Designing a minibinder for GrpE

The target is the nucleotide exchange factor GrpE from Acidobacteriota, possibly a single domain of it.

Target sequence: MTDELPKTLDVALSALAELAVEWWRLERWAGAAEESSPQARHAARRLGRFLSEHGLEVLDVTGRPYEPGLAVEVLDAFEDRLLPVGSQVVDETVAPVVLYRGAVVRHGQVVVRRNS

Starting binder sequence: KKKKKKKKKKKKEKKIKKRFKEYFERFIKLYPNKEKIPPSALPAVGLALRILSILFRLVFNPESDNVSMTVSGLEELAEIAKDLLDAFIAMAQ

Computed backbone of the complex, before any changes:
């Protein structure tokens, strides 16, 4: 963004990152719920565009191989014999990874499946 | 000196904060009528409350400020909050 406007307010990046997490949850609800309204879906899309225009993006990592470089906290794990032995994948994204202008500013939270 | 420019900026800040406070107060008044909200919409109402709470903190209790946002950006965010609130109020009726 440019510094062309004298009318600005400083806002906390951590609050914007929290908003991005809640927006991601809202979008998932709006996409899945039979009773979601067109107005709620429209507001969710507007919020998503707003966040993106301000440099905030989220990453849903469900189904990706889990590896130590993934910016997530593992909340829980369970066994899955269908996976190759020694492998681990993200079963569920509970909270997405939040990026601000390409840099991780909030770790995601996941549940993993593994075959030990 | 710089009194008038600071006064204008503070007045616009107060207007934005008042708008968010009104939206938050409208939403918490909806909460006592939760029996009218369809059970399938209760998770979305919870999300709306969390979103409004975050927006309130963003505007009223800024911490270590890391991002500069225009007043027009904050006004757009207020409009989005209003649209979201109106959508959930409609689902409750």
């Amino acid at each position: 963004m440019t510094d062309e406007l004298p009318k600005t307010l400083d806002v906390a990046l951590s609050a914007l990152a929290e908003l991005a997490v809640e927006w991601w949850r809202l979008e998932r609800w709006a996409g899945a719920a039979e009773e979601s309204s067109p107005q709620a879906r429209h507001a969710a899309r507007r919020l998503g565009r707003f966040l993106s225009e301000h440099g905030l993006e989220v990453l849903d990592v469900t189904g990706r191989p889990y590896e130590p470089g993934l910016a997530v906290e593992v909340l829980d794990a369970f066994e899955d014999r269908l996976l190759p032995v020694g492998s681990q994948v993200v079963d569920e994204t509970v909270a997405p990874v939040v990026l601000y202008r390409g840099a991780v500013v909030r770790h995601g939270q996941v549940v993993v499946r593994r075959n030990s | 000196k710089k009194k008038k420019k600071k006064k204008k900026k503070k007045k616009k800040e107060k207007k934005i904060k008042k708008r968010f406070k009104e939206y938050f107060e409208r939403f918490i008044k909806l909460y006592p009528n939760k029996e009218k909200i369809p059970p399938s919409a209760l998770p979305a109402v919870g999300l709306a409350l969390r979103i409004l709470s975050i927006l309130f903190r963003l505007v009223f209790n800024p911490e270590s400020d890391n991002v500069s946002m225009t007043v027009s950006g904050l006004e757009e965010l207020a409009e989005i909050a209003k649209d979201l609130l109106d959508a959930f109020i409609a689902m409750a009726q």

None of these binders has been made or tested, so every structure and outcome here is a computed prediction.

1. The starting design is the current lead, and its L55, in the second helix, only grazes target L19. What follows from swapping L to V at position 55? Prediction: The variant ranks about the same, and the lead is unchanged. V55 has no lasting contact with the target, but there was probably little to lose, and valine keeps the position hydrophobic.

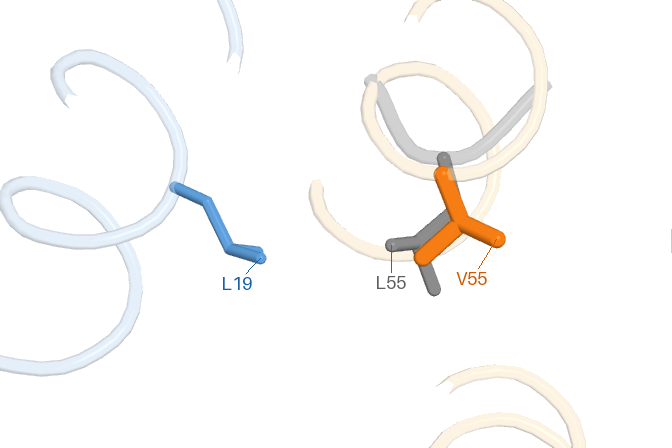
L to V at position 55 beside target L19, with the old side chain in gray, the new one in orange and the target's residues in blue. Throughout, dashed lines are the polar contacts of just the one model drawn; some don't hold up in repeat predictions, and the text doesn't count them.

2. Binder E79, in the third helix, forms a salt bridge with target R46. How does E to D at position 79 fare? Prediction: It ranks better and becomes the current lead. The shorter D79 keeps the negative charge but hardly reaches R46, while binder D65 gains a backbone hydrogen bond with target L13. That distant bond may contribute, but the local contacts do not explain the improvement.

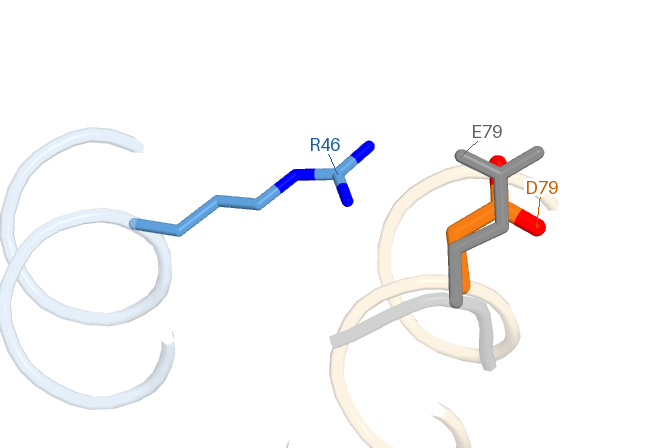
E to D at position 79, with target R46.

3. Next along that helix, binder I80 rests against target R46, L47 and F50. What is the effect of I to D at position 80? Prediction: The variant ranks far worse and is set aside. D80 forms a salt bridge with R46 but gives up the isoleucine's packing, and binder I51 and E76 also lose packing contacts. A charge pair is probably poor compensation for putting a carboxylate beside the nonpolar L47 and F50.

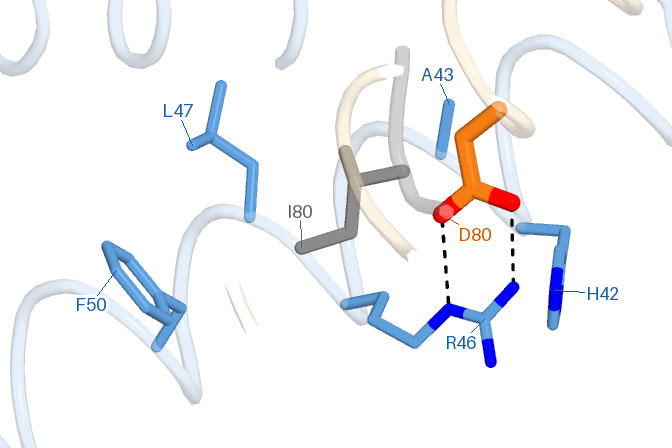
I to D at position 80, with target H42, A43, R46, L47 and F50.

4. In the binder's second helix, I54 lies against target A15, E18, L19 and E22. Where does I to H at position 54 rank? Prediction: Lower than the current lead, which stays. H54 hydrogen-bonds to target E18 and still touches E22, but it loses A15 and L19. Despite the acidic residues nearby, this site seems to prefer an aliphatic side chain that covers its nonpolar portion.

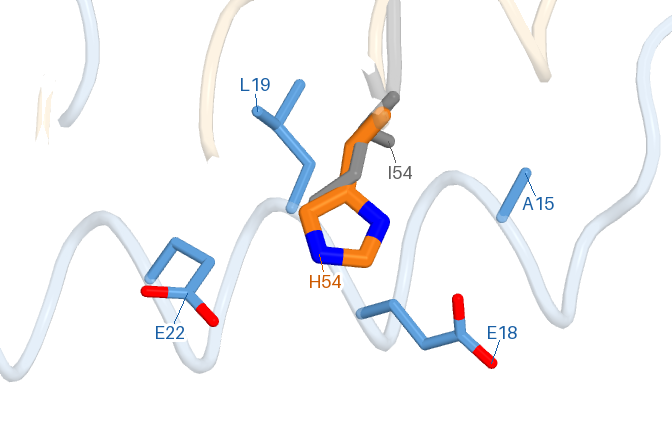
I to H at position 54, with target A15, E18, L19 and E22.

5. Binder V71, at the start of the third helix, touches target K7 and shares a backbone hydrogen bond with it. What does V to Y at position 71 do? Prediction: The swap is predicted to be helpful and is carried forward. Y71 preserves both interactions and extends its packing to target T8. Binder E76 also gains a salt bridge with target R46 and no longer sits close to the like-charged E53. The larger ring plausibly helps by covering more of the target's extended N-terminal segment.

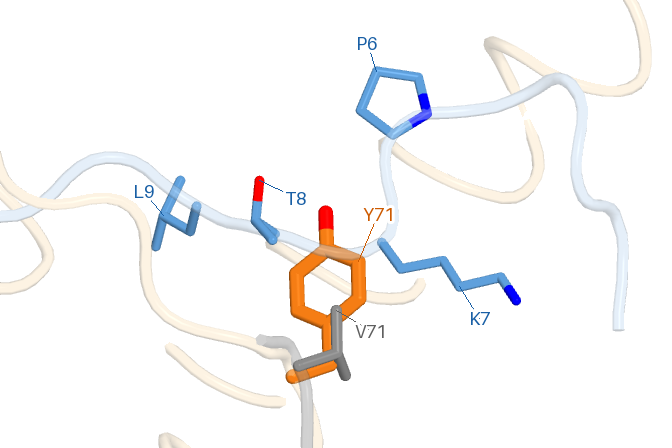
V to Y at position 71, with target P6, K7, T8 and L9.

6. Binder L58, in the second helix, nestles against target V11, A15 and L16, while binder E76 pairs with target R46 and touches F50. How does a variant with L to F at position 58 and E to D at position 76 compare? Prediction: It ranks far lower, so neither swap is kept. F58 retains only V11, D76 keeps F50 but loses the salt bridge, and binder Y71 loses its backbone bond to target K7. The ring may fit the leucine's site poorly, or the shorter acid may fall short of its partner; the two effects cannot be separated here.

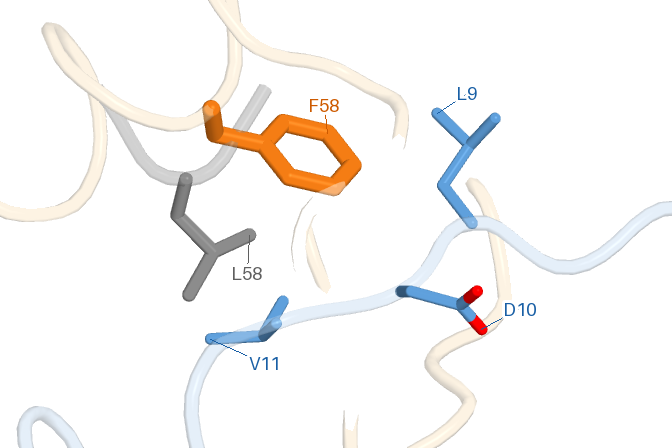
L to F at position 58, with target L9, D10 and V11 and the old binder laid onto the new pose.

7. Binder K6, in the first helix, just brushes target L5, and binder A44, in the second, sits against target W29. What comes of K to R at position 6 together with A to V at position 44? Prediction: The pair is predicted to be harmful, and the current lead stands. Both new residues make the same contacts as the old ones, though binder S40 loses its hydrogen bond to target E35. Valine is bulkier and less suited to a helix than alanine, which could matter, but the contacts do not establish a cause.

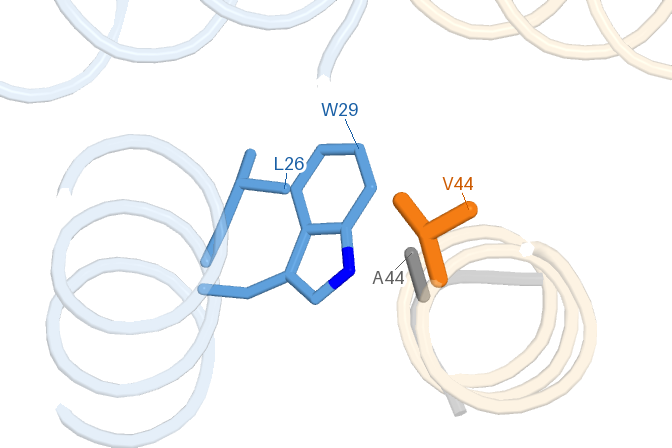
A to V at position 44, with target L26 and W29.

8. In the current lead, L58 contacts target V11, A15 and L16, and D79 is now modelled in a salt bridge with target R46. What happens with L to P at position 58 plus D to N at position 79? Prediction: This variant ranks far worse and is dropped. P58 makes no persistent target contact, and the neutral N79 scarcely touches R46. Contacts shift along the second helix, with binder A44 leaving target W29. Proline lacks the backbone NH that a helix uses for hydrogen bonding, so it may distort this one, although the lost charge could also contribute.

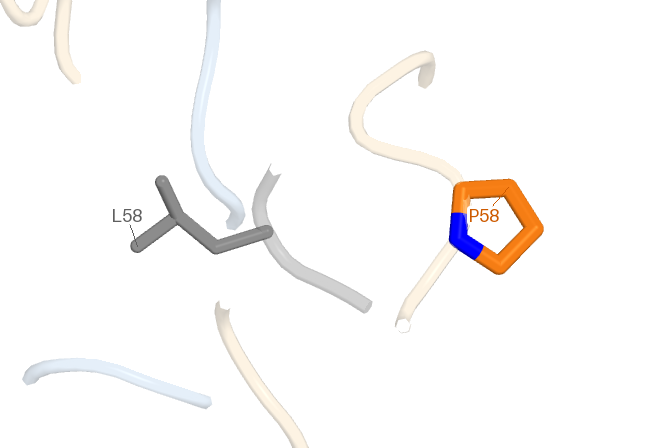
L to P at position 58, with the old binder laid onto the new pose and no target residue near enough to draw.

9. In the binder's second helix, A41 lightly touches target W29 and F60 has no regular target contact. How do A to K at position 41 and F to Q at position 60 fare together? Prediction: The variant ranks higher, and both swaps enter the current lead. Neither new residue holds a target contact. Elsewhere, binder L47 gains target W29 and binder L84 gains target L26, while some contacts disappear, including the bond from binder S40 to target E35. Polar side chains may suit these positions outside the interface, but the contacts give no clear explanation, and neither swap can be credited alone.

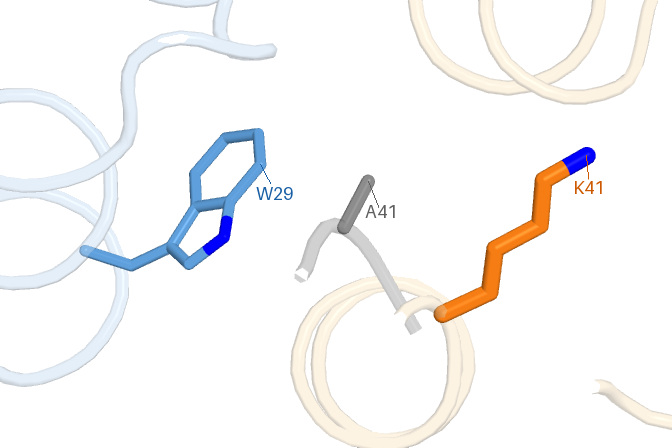
A to K at position 41, with target W29.

10. Binder D65, in the loop before the short strand, makes a backbone hydrogen bond with target L13. What is expected from D to P at position 65? Prediction: The ranking is essentially level, and the lead is retained. P65 keeps the bond, presumably through its carbonyl, and adds packing against L13. Nearby, binder E63 loses its contacts with target A12 and S14, so gains and losses may cancel.

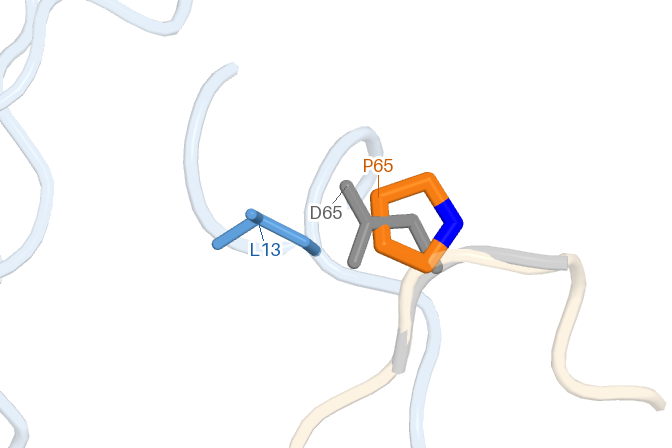
D to P at position 65, with target L13.

11. In the third helix, binder G73 makes only glancing contact with target F50. What about G to A at position 73? Prediction: The swap is predicted to be harmless but brings no clear gain, so it is not adopted. A73 packs against F50, and binder M69 picks up target V11. There appears to be room for a methyl group, though filling it adds little.

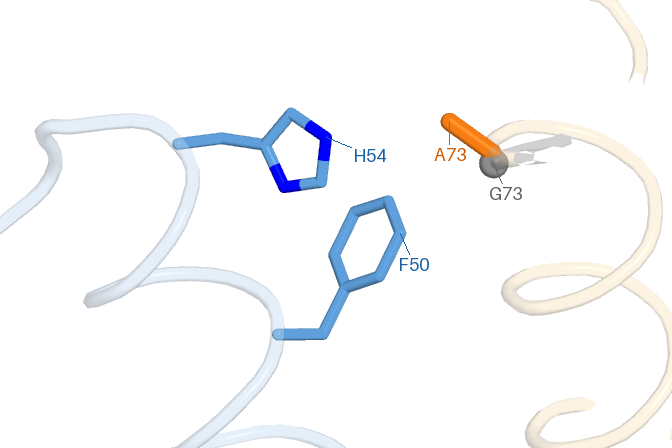
G to A at position 73, with target F50 and H54.

12. Binder I51, in the second helix, leans on target E22 and L26, and binder M91, near the end of the third, lies against target W29. How does I to S at position 51 with M to G at position 91 rank? Prediction: Far below the current lead, which is kept. S51 only skims target L19 and E22, and G91 loses its hold on the target. Removing hydrophobic bulk from both helices probably leaves the patch around L26 and W29 poorly covered, but each swap's share is unknown.

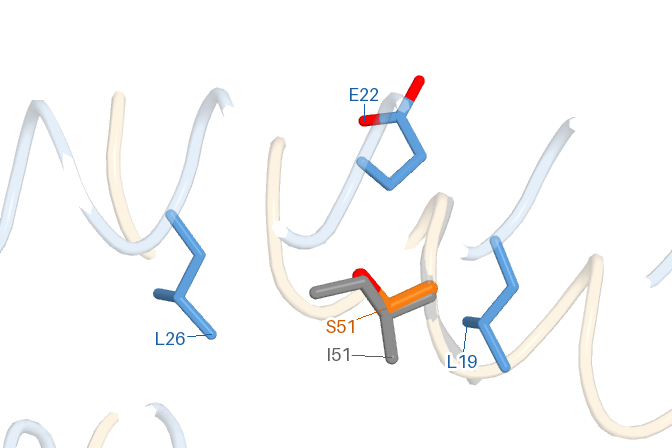
I to S at position 51, with target L19, E22 and L26.

13. Binder L58 still sits against target V11, A15 and L16, while binder D79 is again at the margin of target R46. What results from L to I at position 58 and D to E at position 79? Prediction: The combination is predicted to be very harmful and is discarded. I58 touches the same residues and E79 stays marginal, although binder E63 loses target A12 and S14, and binder K5 loses its salt bridge with target D3. Contacts at the swapped positions do not account for the drop. Isoleucine's branching near the backbone may fit less well, and E79 already ranked below D79 in variant 2.

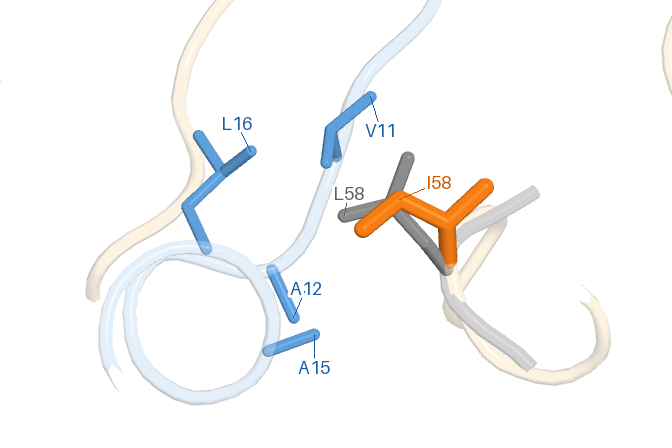
L to I at position 58, with target V11, A12, A15 and L16.

14. Binder L55 now packs against target L19 in the current lead. What is the effect of L to A at position 55? Prediction: The variant ranks far lower, and leucine stays. A55 has no stable target contact, and binder L84 loses target L26, though binder I51 reaches L19. Valine also lacked a target contact and was tolerated in an earlier lead, so that loss alone may not be the cause. Hydrophobic bulk here may also support the binder's own fold.

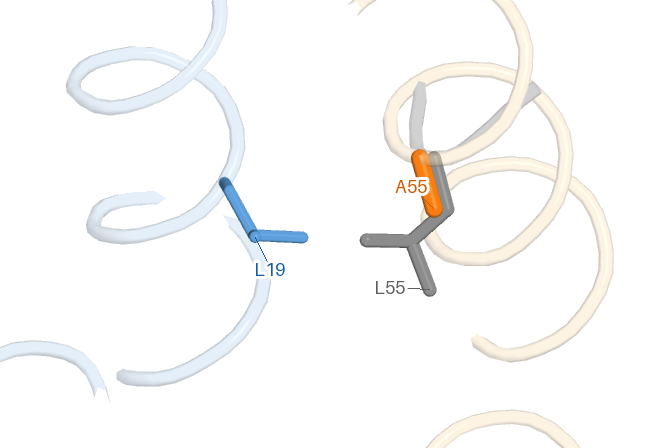
L to A at position 55, with target L19.

15. Binder S40, early in the second helix, once hydrogen-bonded to target E35 but has no consistent partner in the current lead. How does S to A at position 40 compare? Prediction: It ranks neither better nor worse, leaving the lead as it is. A40 likewise stays clear of the target, which suggests that the hydroxyl was contributing little.

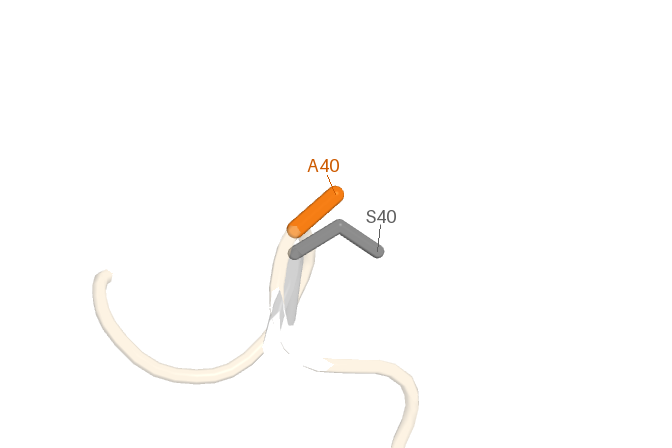
S to A at position 40, with no target residue close enough to show.

16. Binder L74, in the third helix, rests on target L9. What follows from L to A at position 74? Prediction: The swap is predicted to be harmless, with no advantage, and is not carried forward. A74 barely reaches L9, and binder M69 loses target L16, but binder Y71 now packs against L9. The tyrosine may make up for the missing leucine.

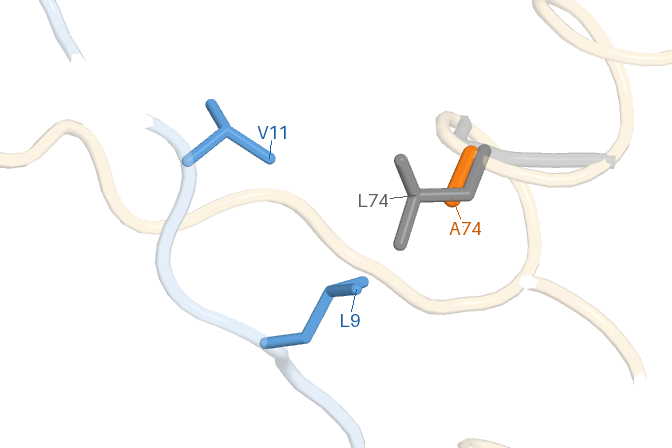
L to A at position 74, with target L9 and V11.

The best design overall is variant 9, which ranks far better than the start and has a confidently predicted interface. It carries E to D at position 79, V to Y at position 71, A to K at position 41 and F to Q at position 60.

Final binder sequence: KKKKKKKKKKKKEKKIKKRFKEYFERFIKLYPNKEKIPPSKLPAVGLALRILSILFRLVQNPESDNVSMTYSGLEELADIAKDLLDAFIAMAQ

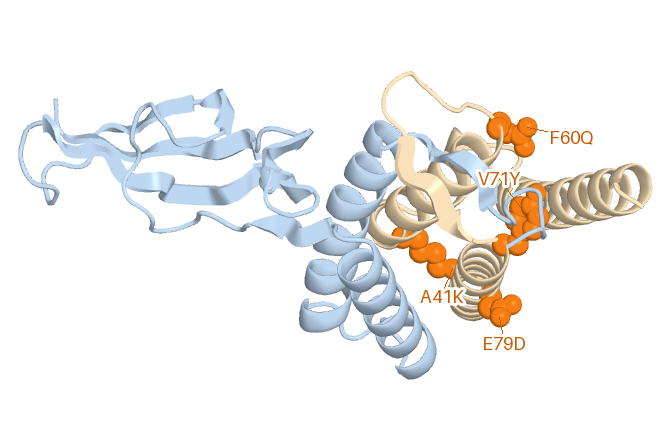
The whole final complex, with the target in pale blue, the binder in pale orange and the side chains that differ from the start as orange spheres.

Against this target, the predictions favor hydrophobic packing from the binder's second and third helices. Single swaps support aliphatic side chains at binder position 80, against target L47 and F50, and at 54 and 55, near target L19. Paired swaps suggest, less directly, keeping binder L58 against target V11, A15 and L16, and keeping bulk at 51 and 91 around target L26 and W29.

The modelled interface also relies on backbone hydrogen bonds from binder positions 65, 67, 69 and 71 to target L13, V11, L9 and K7, with tyrosine preferred to valine at 71. Binder R50, R57 and D83 form salt bridges with target E22, E18 and R46, though none was varied. Aspartate is favored over glutamate at binder position 79, and polar residues are favored as a pair at 41 and 60. Positions 40, 65, 73 and 74 tolerate the swaps tried.

The predictions argue against trading hydrophobic packing at binder 54 or 80 for a hydrogen bond or salt bridge, against shrinking 55 to alanine and, more tentatively, against replacing the leucine at 58.